Interviewer: The target is a STAS/SEC14 domain-containing protein from Hymenobacteraceae.

Target sequence: MERKELKKFNGDLFFEVQRKAANSYIFTNWVGIQTLETILLGTNQVLDMLRKEPSTGILNSNRELIGPWDDGALYMGNKWVMELNTLGVIHFAHVLAPGIYGQRSFEKFFQLAQPYLQIEVFNSNEEAESWLLS

Starting nanobody, numbered sequentially: QWQLVESGGGLVQAGGSLRLSCTASGFILRDYADGWYRQTAGNEREWVALISRSGSTKYADSVKGRFTISRDNAKNTVYLQMNSLKPEDTAVYYCTAEISIVPYGVYIQYWGQGTPVTVSS

Backbone model:
């Protein structure tokens, strides 16, 4: 279905997003080092998609994420998830980054985001999808 | 809802021709650079052709002289005319549209669902 990729001008992918499982959820994948700017660009694409056609689930994958994303985590936890909730998102499956700094950034996001969404954490995209489809 | 929808794929004998179409809804293709990619099983996607906003075209070496990309702005549709098809052209063909976000050094690339093309010997 609807699929978008965000790339830097050198061709490096940093974010991809796609509707999955007949729009049962939106898949997101963050690739490499993220800044507040790349996170704002990626999170805004998700909001744009939800405004056009809602979906109740998000699979947010950090499997390919490198390093911390603390400023992004604060933005996502304070603002983005409130918008997601308003647009009808209920379930948020997060797939952990392999590195400890990315996981610590997630903890900051998680503390802020809990009032807005039902959030579960996984080590793989397959487990996260199974939860979203259950 | 934003969509790119490919059509025109199918089975064709080597030496034959096909015309693929890609129609956009939810955005206007003339504001984008539009393109075609293809993917064979087990391989990464391979760029095939691009048409810029101004109408300039570029092609992968493997298809130059055989494939032609064009755009009909009135129909919001981009085409890939494929002539002199070879078995190695067998792939799923994907339509793309891309636009730069100038202040950030970033571009967004939209993808269709793909249309399969099989070229038999």
């Amino acid at each position: 279905m609807e699929r978008k990729e965000l790339k830097k001008f050198n061709g490096d992918l940093f974010f991809e997003v796609q509707r999955k499982a007949a729009n049962s959820y939106i898949f997101t994948n963050w690739v490499g080092i993220q800044t507040l700017e790349t996170i704002l660009l990626g999170t805004n694409q998700v909001l744009d998609m939800l405004r056009k056609e809602p979906s109740t689930g998000i699979l947010n994958s950090n499997r390919e994420l490198i390093g911390p994303w603390d400023d992004g985590a604060l933005y996502m936890g304070n603002k983005w998830v409130m918008e997601l909730n308003t647009l009808g998102v209920i379930h948020f499956a997060h797939v952990l980054a392999p590195g400890i700094y990315g996981q610590r950034s997630f903890e900051k996001f998680f503390q802020l985001a809990q009032p807005y969404l039902q959030i579960e954490v996984f080590n793989s995209n397959e487990e996260a999808e199974s939860w979203l489809l259950s | 809802q934003w969509q790119l929808v490919e059509s025109g794929g199918g089975l064709v004998q080597a030496g034959g021709s096909l015309r693929l179409s890609c129609t956009a809804s939810g955005f206007i293709l003339r504001d984008y650079a539009d393109g075609w990619y293809r993917q064979t099983a087990g391989n990464e996607r391979e760029w095939v052709a691009l048409i810029s906003r101004s109408g300039s075209t570029k092609y992968a070496d493997s298809v130059k002289g055989r494939f032609t990309i064009s755009r009909d702005n009135a129909k919001n549709t981009v085409y890939l005319q494929m002539n002199s098809l070879k078995p190695e052209d067998t792939a799923v063909y994907y339509c793309t549209a891309e636009i730069s976000i100038v202040p950030y050094g970033v571009y967004i690339q939209y993808w269709g669902q793909g249309t399969p093309v099989t070229v038999s010997s």

Designer: All structures and outcomes here are computed predictions, and none has been checked by experiment.

Interviewer: The first trial is Y104G, in the binder's CDR3 loop, where the tyrosine rests against target E37 and L41. What happens?

Designer: It outperforms the start in silico and becomes the reference. G104 only grazes target F9, and binder S100 loses its contact with F9, but binder V102 now meets target L41. Glycine may let the loop settle more comfortably.

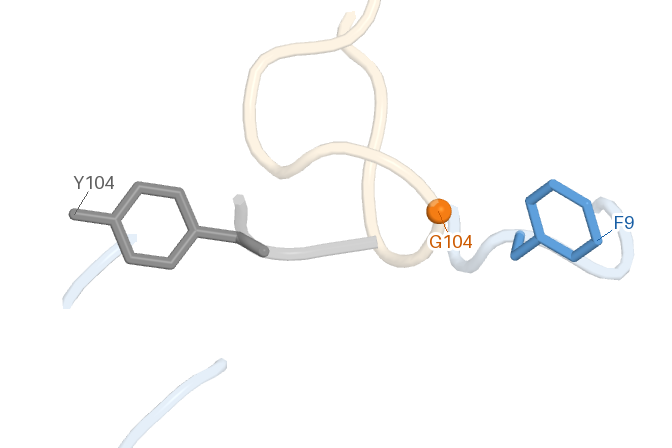
Y104G near target F9, with the old side chain in gray, the new residue in orange and the target in blue. Each close-up shows one of several predicted models, with close polar atoms joined by dashes; only those that persist from model to model count as bonds in the text.

Interviewer: Next is G104Y+Q109E. Besides restoring the tyrosine, it replaces a CDR3 glutamine that pairs backbones with target E5 and hydrogen-bonds to target K7.

Designer: The predicted effect is strongly negative, and no reliable binding pose emerges. The start has a pose with Y104, which points to Q109E. A negative charge might seem to suit K7, but E5 could repel it.

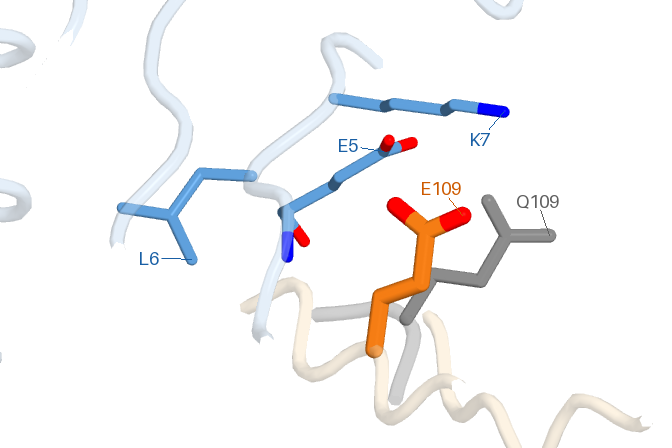
Q109E beside target E5, L6 and K7.

Interviewer: What about Q109Y alone, putting a ring where the glutamine meets target E5 and K7?

Designer: That is far inferior by the score, with no trustworthy placement on the target. Tyrosine can form hydrogen bonds, but its rigid ring may hold the hydroxyl in an unsuitable spot for K7.

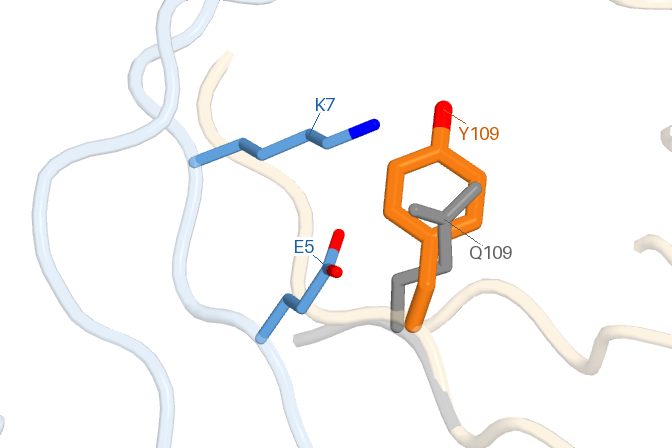
Q109Y with target E5 and K7.

Interviewer: Binder Y107, also in CDR3, makes a backbone hydrogen bond with target K7 and lies against K7 and K8. How does Y107S fare?

Designer: It underperforms badly in silico, and the pose becomes uncertain. Serine could make the same backbone bond, so the likely loss is the ring's broad contact with the lysines' carbon chains.

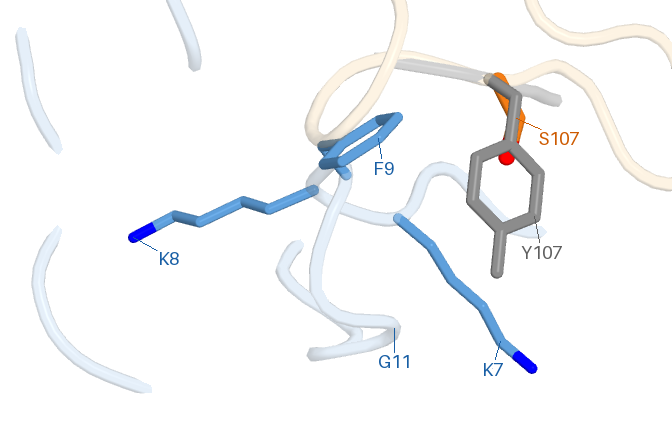
Y107S among target K7, K8, F9 and G11.

Interviewer: Its neighbor I108 nestles against target K4 and L6. What does I108K do?

Designer: The predicted effect is sharply negative, leaving no dependable complex. Lysine probably gives up hydrophobic packing against L6 while bringing a positive charge close to K4.

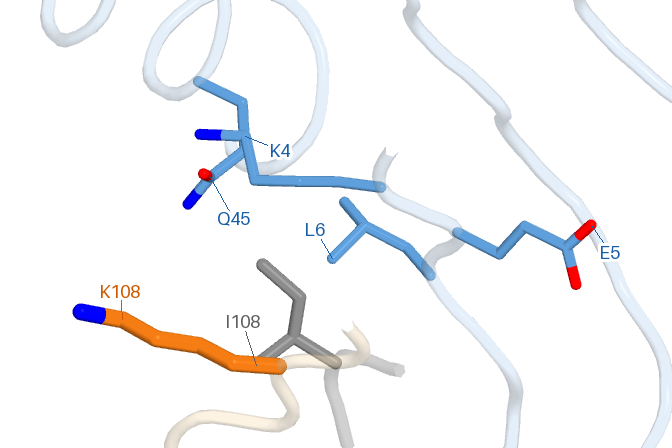
I108K near target K4, E5, L6 and Q45.

Interviewer: Q109H offers target E5 and K7 another polar partner in place of glutamine. And the result?

Designer: By the score it is much inferior, and its placement is unresolved. Polarity alone seems insufficient, so the reach and geometry of glutamine's amide may matter.

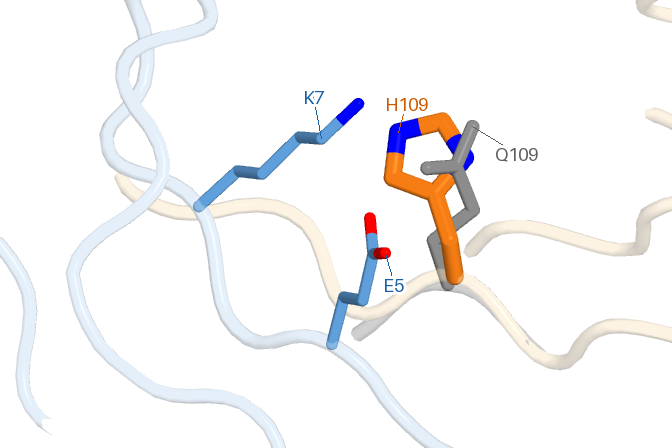
Q109H alongside target E5 and K7.

Interviewer: G104D+Q109R puts charges at the glycine that grazes target F9 and the glutamine that bonds to target E5 and K7. What follows?

Designer: The pair underperforms heavily in silico, without a credible pose. Arginine may repel K7, and aspartate may restrict the loop, but this trial cannot separate the two.

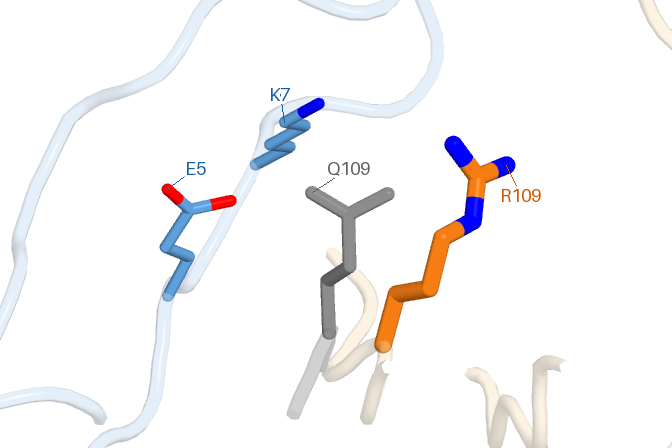
Q109R next to target E5 and K7.

Interviewer: In CDR3, G105 pairs backbones with target F9, while V106 touches target F14 and L41. How about G105F+V106E?

Designer: The predicted effect is large and negative, with no convincing arrangement on the target. Phenylalanine could crowd the backbone pairing, and glutamate would bring charge to a hydrophobic patch. Either or both could be responsible.

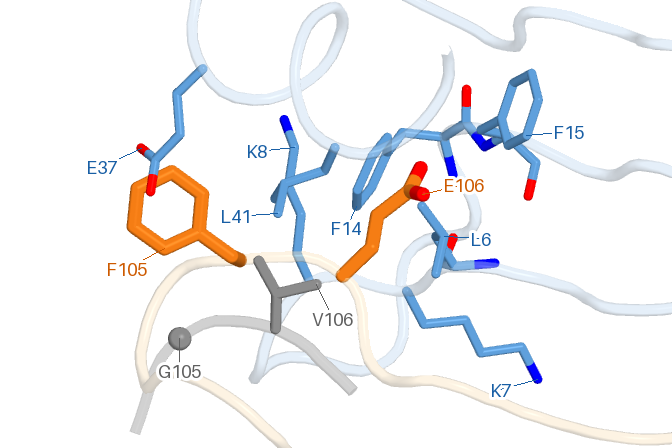
G105F+V106E amid target residues including L6, K8, F14 and L41.

Interviewer: T57I+I99V changes one residue in CDR2 and one in CDR3, neither in lasting contact with the target. What comes of it?

Designer: It is superior by the score, so both changes join Y104G in the reference. Neither new residue engages the target consistently, though binder framework residue W2 gains a contact with target K52. The effect may be indirect, and the contacts don't reveal which change helps.

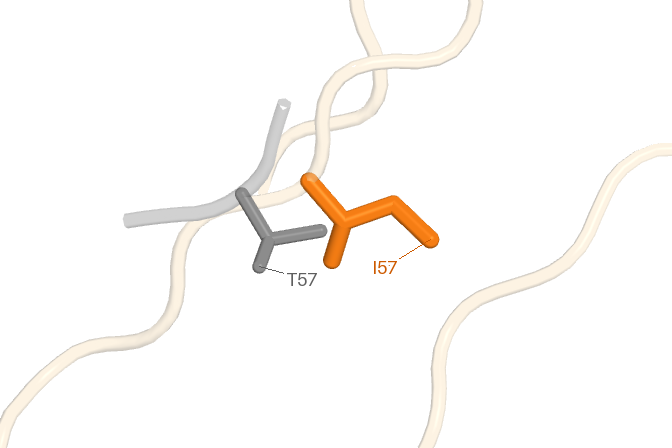
T57I, with no target residue close enough to draw.

Interviewer: V102, in CDR3, leans on target L41. What about V102I?

Designer: The predicted effect is about neutral, and the reference keeps valine. Isoleucine touches L41 too, so its extra carbon apparently adds little.

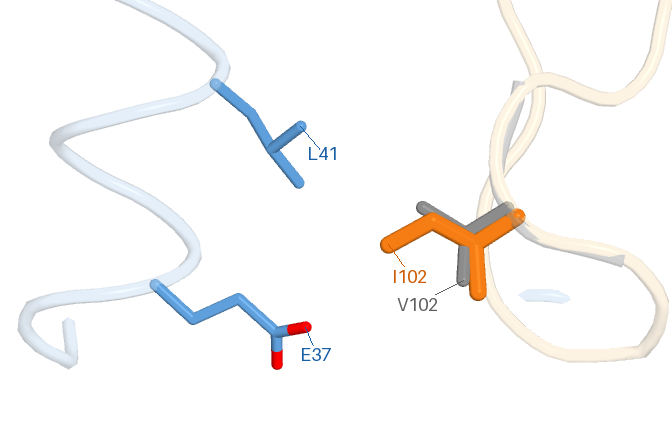
V102I by target E37 and L41.

Interviewer: In this reference, binder Y107 covers target K7, K8 and F9 and keeps its backbone bond to K7. How does Y107A compare?

Designer: It underperforms by a wide margin in silico and cannot be placed reliably. Polar serine and nonpolar alanine fare alike, suggesting that the missing ring is the problem.

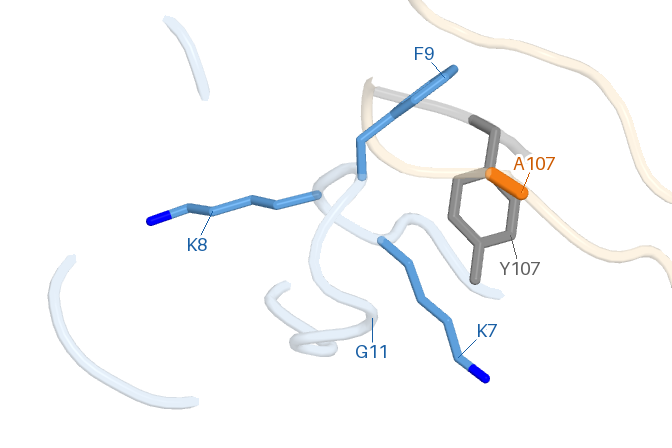
Y107A facing target K7, K8, F9 and G11.

Interviewer: And V102P+Y107S, replacing the valine on target L41 and the tyrosine on target K7, K8 and F9?

Designer: That variant is far inferior by the score, with no clear binding mode. Y107S alone has the same effect on the earlier reference, so this says little about the proline.

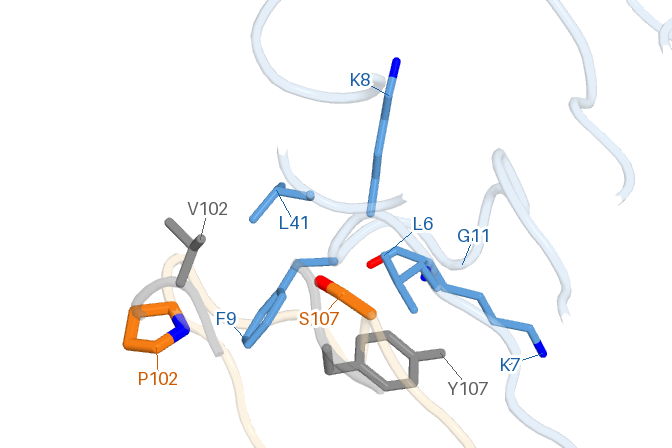
V102P+Y107S with target residues including K7, K8, F9 and L41.

Interviewer: Y110, at the end of CDR3, lies along target K4. What does Y110D give?

Designer: A strongly negative predicted effect, and no pose that can be trusted. Aspartate could in principle form a salt bridge with lysine, but this position seems to prefer a broad surface against the lysine's chain. Nearby target E2 might also repel it.

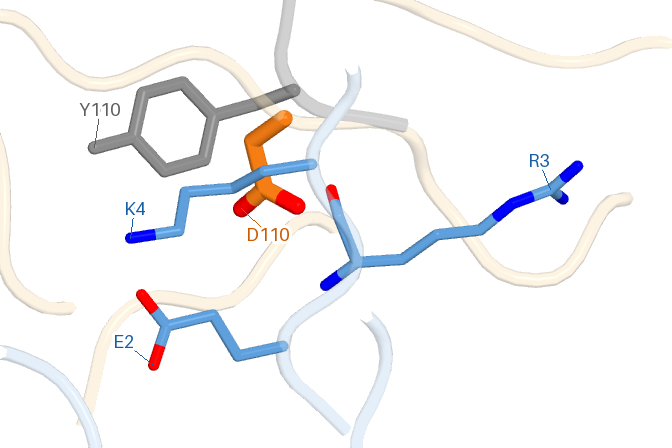
Y110D beside target E2, R3 and K4.

Interviewer: G105S adds a small side chain where the binder's backbone bonds to target F9. How does that turn out?

Designer: It outperforms the reference in silico and is carried forward. S105 keeps the same backbone bond and gains no partners, so the contacts don't explain the improvement. Serine might steady the loop by being less flexible than glycine.

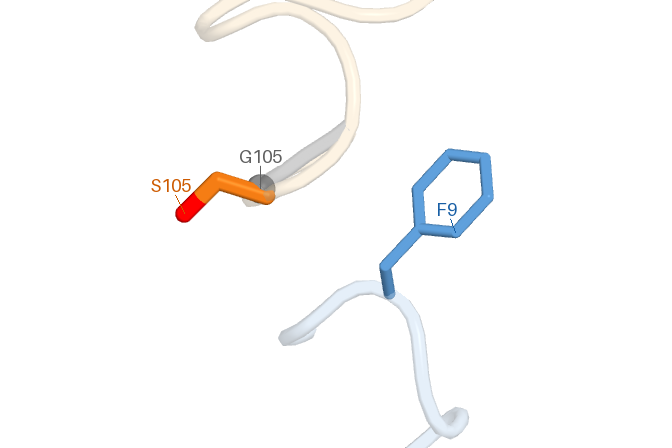
G105S at target F9.

Interviewer: G104T+Y110W replaces the glycine skimming target F9 and the tyrosine along target K4. What is the outcome?

Designer: It is inferior by the score, so the reference stands. T104 lightly brushes target F9 and E37, while W110 keeps K4 and adds packing and a hydrogen bond with target E2. Binder I101 shifts from target L6 to L41, binder V106 picks up L6, and binder V102 loses L41. This rearrangement may cost more than the new contacts return, though neither change can be singled out.

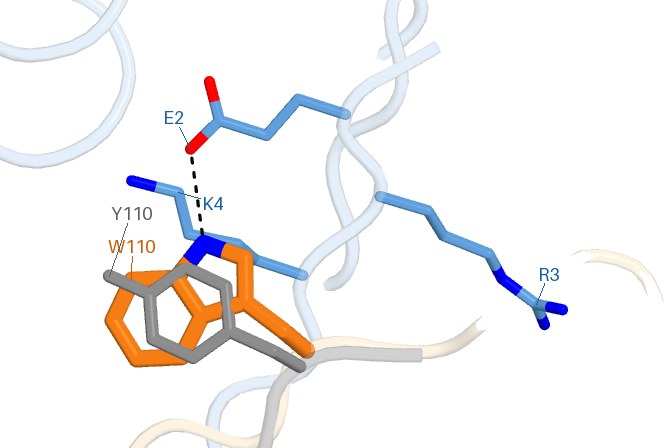
Y110W near target E2, R3 and K4.

Interviewer: Which design comes out best overall?

Designer: The one carrying T57I+I99V+Y104G+G105S, which is far superior to the start by the score and has a confidently predicted interface.

Final sequence: QWQLVESGGGLVQAGGSLRLSCTASGFILRDYADGWYRQTAGNEREWVALISRSGSIKYADSVKGRFTISRDNAKNTVYLQMNSLKPEDTAVYYCTAEVSIVPGSVYIQYWGQGTPVTVSS

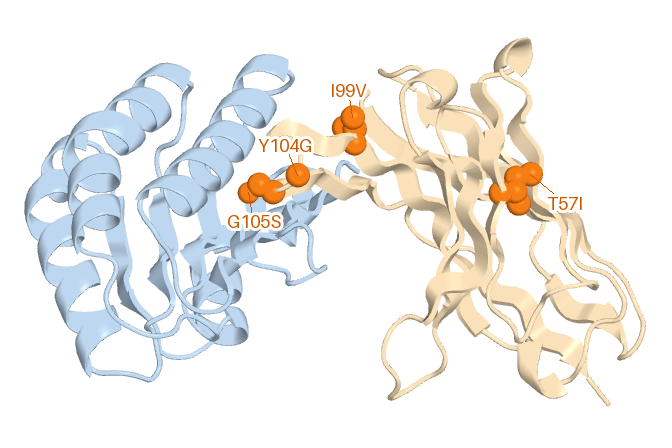
The whole final complex, with the target pale blue, the binder pale orange and the side chains that differ from the start as orange spheres.

Interviewer: So what does this target want from a binder?

Designer: The predictions favor a binder that runs alongside the target's N-terminal strand, with binder S105, Y107, Q109 and W111 making backbone hydrogen bonds to target F9, K7, E5 and R3, respectively. Hydrophobic binder residues I101, V102, V106 and I108 cover the patch formed by target L6, F14 and L41. From the framework, W2 touches target E2 and K52, and R45 forms a salt bridge with target E5 despite sitting near the like charge of target R3.

For side chains, they favor tyrosine at 107 and 110 against the target's lysines, glutamine at 109, isoleucine at 108, glycine at 104, serine at 105, and either valine or isoleucine at 102. They argue against shrinking 107, putting lysine at 108 or aspartate at 110, and replacing the glutamine at 109. Although the target strand is rich in charges, every trial that adds a charged residue to CDR3 underperforms in silico, so preserving backbone pairing and close packing looks the safer course.